Designing a minibinder for a DUF433 protein

The target is a DUF433 domain-containing protein from Enterobacterales.

Target sequence: MTPINKNIGEYDFTAEKRAGIITGTISGEFPDSDASLPLLPFSGTFVAPSVEEAINDITRQFPDIEPAIIDLLRDEMLRAGY

Starting binder sequence: SKELEEAIKFVKDIFNRAYSDFAKKRREYLKSEEEIKKLDEEVDKKADEEIAKGIKVLEEKFN

The two are predicted to dock like this:
């Protein structure tokens, strides 16, 4: 399967499917507009047996991610053949 | 269990690299060595925690 390593919206997204398992990471860029707020907004990992379970895990960890971004993450994995 | 061992190495490589890259980007916002050291410690801890969780998923899948 083709590895994924790209920016989707404001997030860095990586994924690879191997032996029936999708493993990857998602992390957020910290505030675009204000360097005085050096926070860690998002940094998470997922290990899941399917695209939908990976998406569910990401959504559970980061419930504030916009639905449009979730759709793009799903589409990227589906386009890669996951 | 050779496939399991390879999958564990795969998870470790991905997670350690991702958290290292995250920390590198985050350091750009920090001004002091103490803030950077704290960031590196938190990132290392988080990476270890997530690797442990990923290994549990792999062990359940392969067993």
């Amino acid at each position: 399967m083709t590895p994924i390593n790209k920016n989707i919206g404001e997030y860095d997204f990586t994924a690879e499917k191997r032996a029936g398992i999708i493993t990857g990471t998602i992390s957020g860029e910290f505030p675009d507009s204000d360097a005085s707020l050096p926070l860690l907004p998002f940094s998470g990992t997922f290990v899941a047996p399917s695209v939908e379970e990976a998406i569910n895990d990401i959504t559970r960890q980061f419930p504030d991610i916009e639905p449009a971004i979730i759709d793009l993450l799903r589409d990227e994995m589906l386009r890669a053949g996951y | 269990s050779k496939e399991l061992e390879e999958a564990i190495k795969f998870v470790k490589d991905i997670f350690n690299r991702a958290y290292s890259d995250f920390a590198k980007k985050r350091r750009e916002y920090l001004k002091s060595e103490e803030e950077i050291k704290k960031l590196d410690e938190e990132v290392d801890k988080k990476a270890d925690e997530e690797i442990a969780k990923g290994i549990k998923v792999l062990e359940e899948k392969f067993n």

All structures and binding outcomes here are computed predictions, not measurements.

Q: How does F10H/R26F compare with the starting design?

A: It probably matches it. On binder helix 1, Phe10 originally rests against target Glu16, Arg18 and Thr23, while binder Arg26 touches target Leu40 and hydrogen-bonds to the backbone of target Leu39. The mutant cannot be placed reliably, so its contacts are unknown. The starting design remains the current lead.

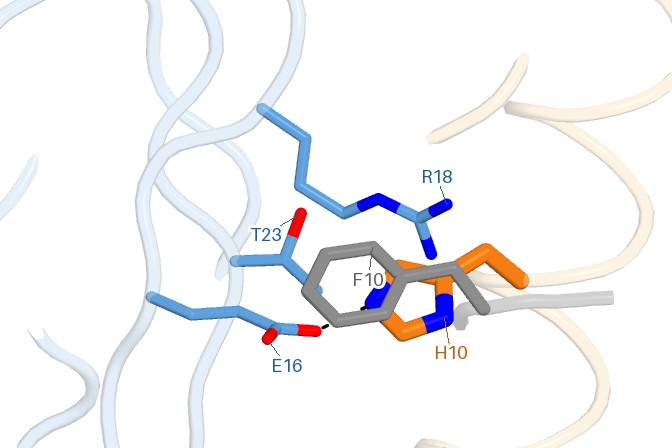
F10H beside target Glu16, Arg18 and Thr23, with the old side chain gray, the new one orange and target residues blue. Here and below, any dashes link polar atoms that lie close in one sampled model; the text counts only contacts that most of the models share.

Q: Is L39I deleterious to binding?

A: No, it is predicted to be neutral. The binder's Leu39, on helix 2, only grazes target Leu40. The mutant's pose is uncertain, but exchanging similar hydrophobic side chains at so marginal a contact plausibly changes little.

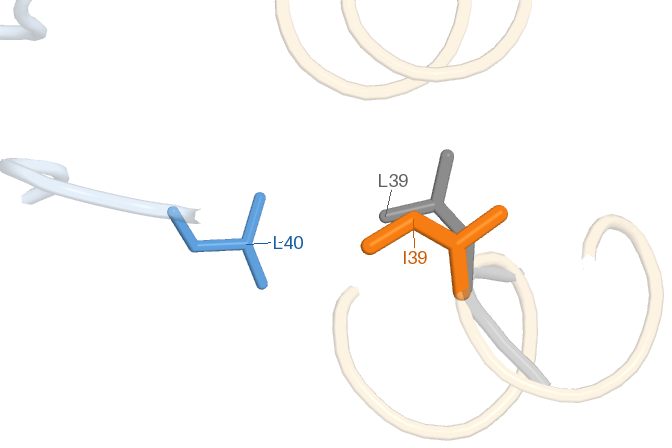
L39I near target Leu40, with the mutant superimposed on the earlier pose.

Q: Which direction does binding move with N16R/A18P?

A: Predicted binding stays flat. On binder helix 1, neither Asn16 nor Arg16 keeps hold of the target, and Pro18 meets target Thr25 as alanine does. The binder shifts, gaining some contacts, such as its Glu6 with target Arg18, and losing others, such as its Tyr19 with target Thr45. These exchanges may cancel out.

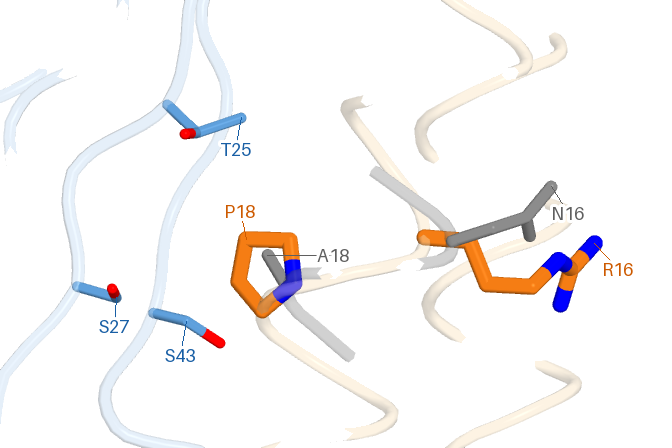
N16R/A18P with target Thr25, Ser27 and Ser43, the old binder overlaid on the new pose.

Q: How does F15Q fare against the current lead?

A: It probably underperforms. Binder Phe15, on helix 1, lies across the target strand residues Thr23, Thr45 and Val47. Their methyl groups offer a nonpolar surface that polar glutamine likely covers less well, although the mutant has no dependable pose to confirm this.

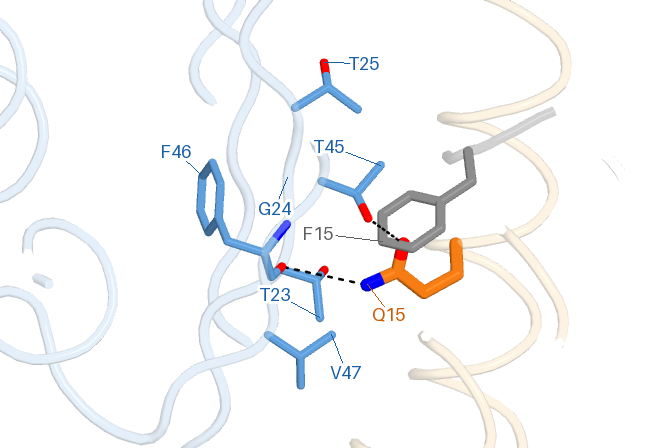
F15Q among target residues including Thr23, Thr45, Phe46 and Val47.

Q: Does F10Y/F15Y harm binding?

A: Yes, it is predicted to be deleterious. Binder Phe10 and Phe15 both touch target Thr23, and each gains a hydroxyl group. Burying a hydroxyl without a partner can be costly, but the new arrangement is unresolved and neither substitution can be blamed alone.

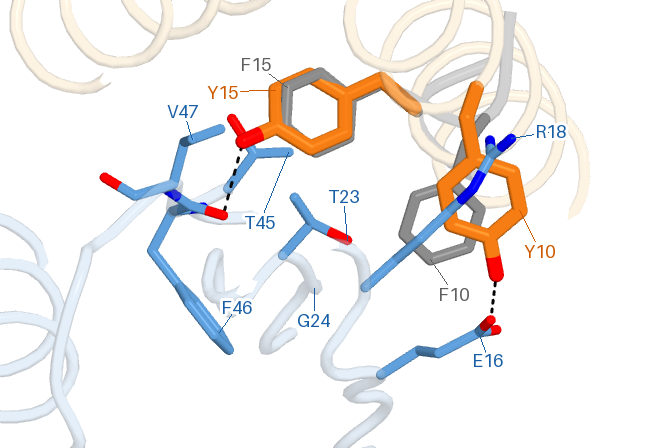
F10Y/F15Y with target residues including Glu16, Arg18, Thr23, Thr45 and Val47.

Q: Which way does F10K move binding?

A: Downward, in the prediction. Lysine replaces the binder ring that covers target Glu16, Arg18 and Thr23. No trustworthy pose emerges, but lost nonpolar surface and a positive charge near target Arg18 are plausible causes.

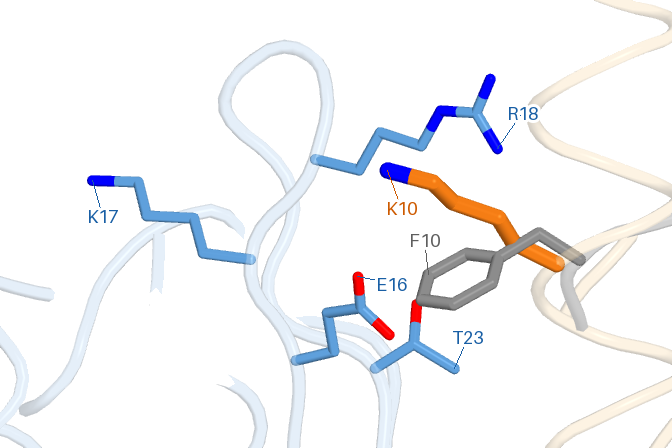
F10K overlaid on the earlier pose, beside target Glu16, Lys17, Arg18 and Thr23.

Q: How does K25L measure up to the current lead?

A: It probably falls short. Binder Lys25, on helix 1, forms a salt bridge with target Asp12. Leucine cannot supply that charge pairing, which may explain the loss, though where the mutant sits is unclear.

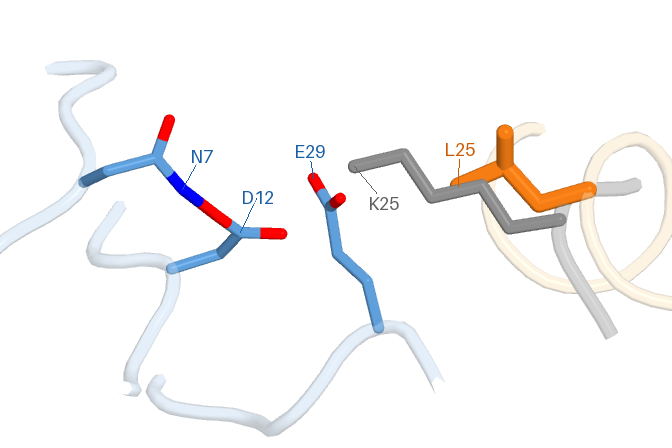
K25L with target Asn7, Asp12 and Glu29.

Q: Is E50Q deleterious to binding?

A: No, it is predicted to be highly advantageous, and it becomes the current lead. Binder Glu50, on helix 2, touches and hydrogen-bonds to target Thr45. Gln50 keeps a hydrogen bond there and adds one to that residue's backbone. An amide can donate hydrogen bonds as well as accept them, which likely suits an exposed strand better than a carboxylate does.

Elsewhere, binder Tyr19 gains a hydrogen bond to target Thr45, binder Tyr29 reaches target Leu40, and binder Phe15 trades target Thr23 for Phe46.

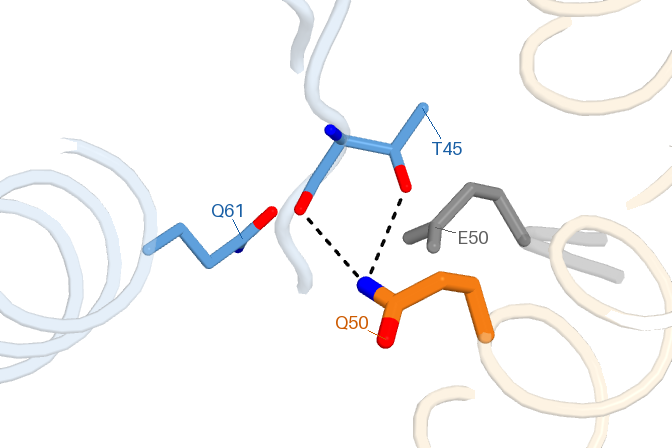
E50Q beside target Thr45 and Gln61.

Q: Where does binding go with Y19K?

A: Predicted binding drops steeply. Binder Tyr19, on helix 1, both leans on target Thr45 and hydrogen-bonds to it. The mutant's placement is unreliable, but flexible, charged lysine is presumably a poor substitute for a rigid ring tipped with a hydroxyl.

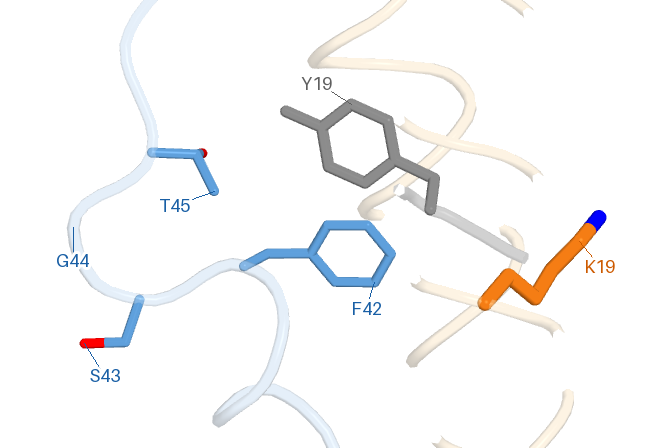
Y19K alongside target Phe42, Ser43, Gly44 and Thr45.

Q: How does F15K compare with the current lead?

A: It probably does far worse. Binder Phe15 covers target Thr45, Phe46 and Val47, whereas Lys15 makes no lasting contact. The pose shifts: binder Phe10 and Val11 reach target Ile21, but binder Tyr19 leaves target Thr45 and binder Arg26 leaves target Pro41. Together with F15Q, this suggests that the ring anchors helix 1.

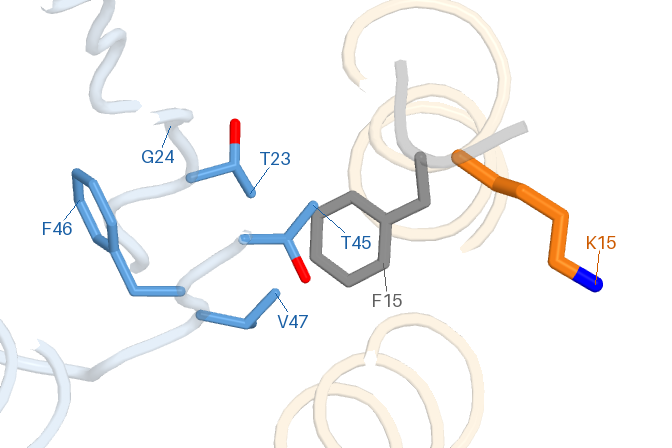
F15K with target Thr23, Gly24, Thr45, Phe46 and Val47.

Q: Does A18S impair binding?

A: No, the modelled effect is neutral. Binder Ala18 only brushes target Thr25, Ser43 and Thr45. Serine adds a hydrogen bond to target Ser43, and binder Arg26 gains one to the backbone of target Pro41. These bonds may merely repay the cost of displacing water. The substitution is not kept.

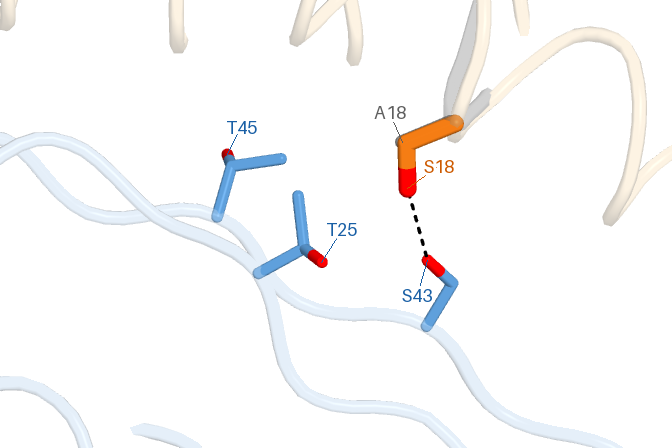
A18S near target Thr25, Ser43 and Thr45.

Q: Which direction does binding take with L58F/F62T?

A: Sharply downward, by prediction. At the end of binder helix 2, Leu58 contacts target Ile21 and Phe62 contacts target Ala19. A larger residue at 58 could crowd this nonpolar patch, and a smaller, more polar one at 62 could uncover it. The mutant has no clear pose, and the effects cannot be separated.

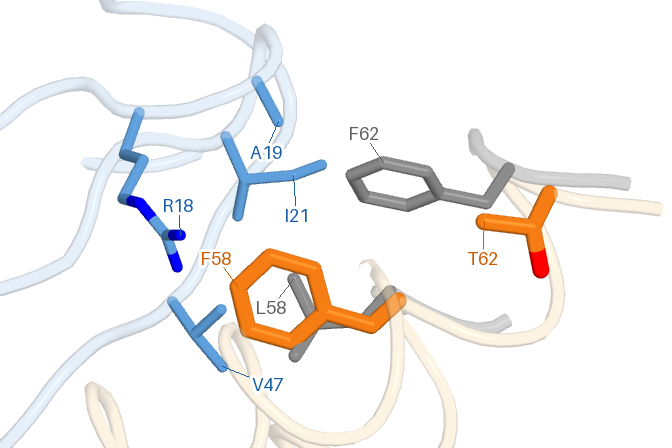
L58F/F62T with target Arg18, Ala19, Ile21 and Val47.

Q: How does A7E/F22L fare against the current lead?

A: It probably outperforms it, and both helix 1 substitutions are carried forward. Binder Ala7 has no stable partner, but Glu7 lies against target Arg18 and forms a salt bridge with it. Binder Leu22 keeps phenylalanine's contacts with target Pro41, Phe42 and Ser43, while binder Arg26 gains a hydrogen bond to the target's Pro41 backbone. The charge pair is an appealing explanation, but neither substitution is tested alone.

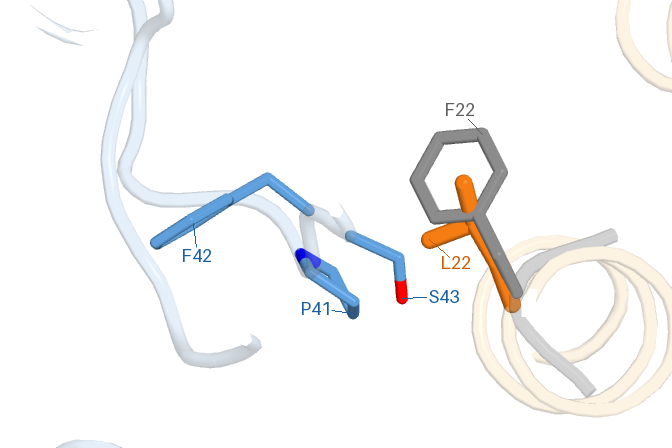
F22L beside target Pro41, Phe42 and Ser43.

Q: Is V11H/L58V detrimental to binding?

A: Yes, the predicted loss is large. Binder Val11 and Leu58 converge from different helices on target Val47, and Leu58 also meets target Ile21. Histidine adds bulk and polarity, while valine shortens the reach of position 58. Either could disrupt this hydrophobic cluster, though the mutant's geometry is uncertain.

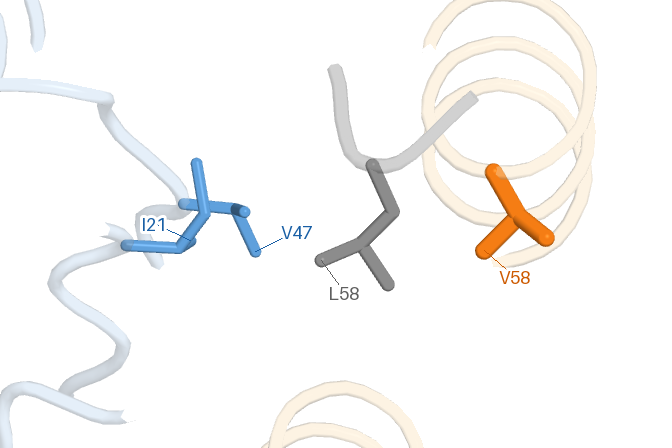
L58V superimposed on the earlier pose, with target Ile21 and Val47.

Q: Which way does binding move with F10Q?

A: Computed binding falls a long way. Binder Phe10 spans target Glu16, Arg18 and Thr23, whereas glutamine only skims Arg18. Binder Lys53 also ends up near the like-charged target Arg60. Lost packing is a likely cause, perhaps compounded by that repulsion.

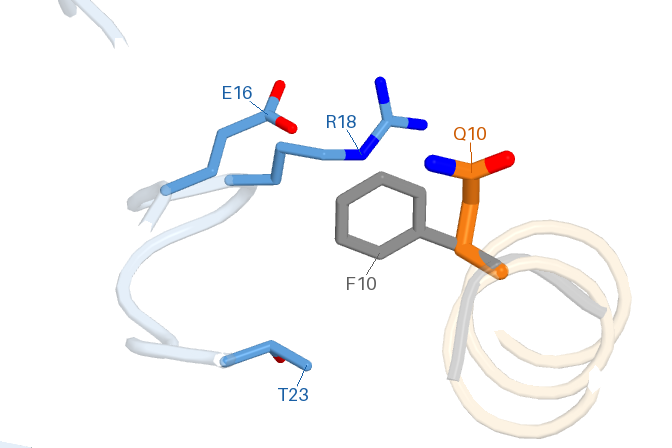
F10Q with target Glu16, Arg18 and Thr23.

Q: How does L39S measure up to the current lead?

A: It probably does better, and it becomes the current lead. Neither leucine nor serine at binder position 39 holds a steady target contact here, so local contacts do not explain the gain. Elsewhere, binder Tyr19 adds a hydrogen bond to the backbone of target Thr45, and binder Lys46 adds one to target Gln61. Binder Glu7 loses its packing against target Arg18, and binder Gln50 its bond to the side chain of target Thr45. The benefit may be indirect.

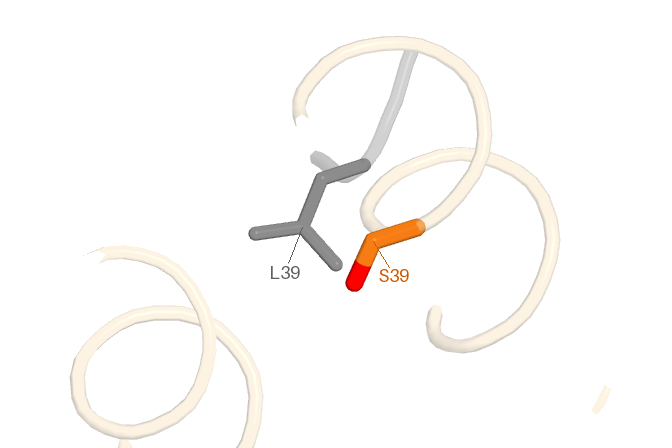
L39S, with no target residue close enough to be drawn.

Q: Is F10L deleterious to binding?

A: No, it is expected to be neutral, and the current lead stands. Binder Phe10 now touches target Arg18 and Thr23. Leucine retains only the Arg18 contact, while binder Tyr29 picks up target Leu39. Set beside lysine and glutamine, this suggests that nonpolar bulk can serve here without an aromatic ring.

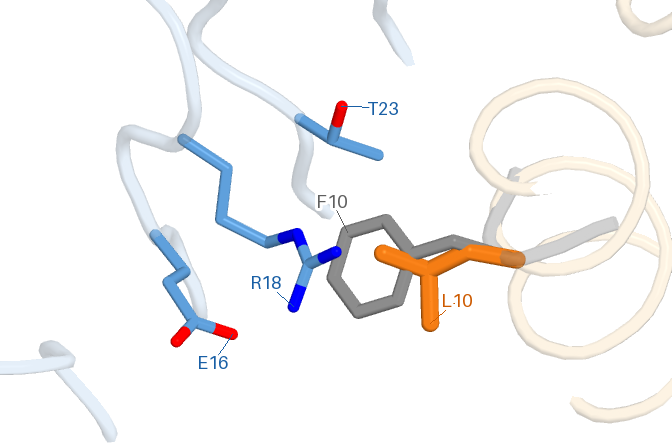
F10L beside target Glu16, Arg18 and Thr23.

Q: Where does binding go with F62Y?

A: Nowhere; the prediction stays level. Binder Phe62 rests on target Ala19, which tyrosine scarcely reaches, while binder Gln50 regains its hydrogen bond to the side chain of target Thr45. These small changes may offset each other, and the substitution is not kept.

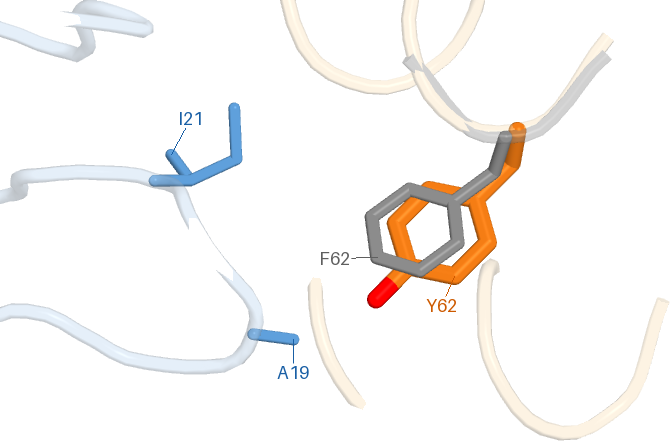
F62Y near target Ala19 and Ile21.

The best design overall carries A7E/F22L/L39S/E50Q. It is predicted to bind far better than the starting design, and its interface is modelled with confidence.

Final binder sequence: SKELEEEIKFVKDIFNRAYSDLAKKRREYLKSEEEIKKSDEEVDKKADEQIAKGIKVLEEKFN

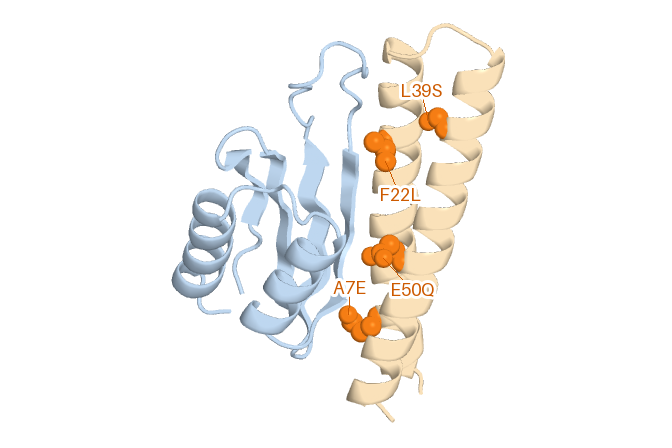
The whole final complex, with the target pale blue, the binder pale orange and the side chains of A7E/F22L/L39S/E50Q as orange spheres.

The predictions favor a binder that covers the target's strands with nonpolar side chains and hydrogen-bonds to target Thr45. Binder Phe15 covers target Thr45, Phe46 and Val47, while binder Tyr19 and Gln50 engage the Thr45 backbone, with the amide strongly preferred to glutamate at 50. Binder Val11, Val57 and Leu58 gather around target Val47, and binder Leu58 and Phe62 extend the cover to target Ile21 and Ala19. Binder position 10 accepts phenylalanine or leucine, and histidine is tolerated alongside R26F.

Around this core, the favored design sets binder Leu22, Lys25, Arg26 and Tyr29 against target Pro41. It pairs binder Glu7, Lys53 and Lys46 with target Arg18, Asp57 and Gln61 respectively, although these pairings are not tested individually. Serine is favored over leucine at binder position 39, despite making no steady contact.

In the binder, the predictions argue against lysine or glutamine at 10 or 15, lysine at 19 and leucine at 25, as well as the combinations F10Y/F15Y, V11H/L58V and L58F/F62T.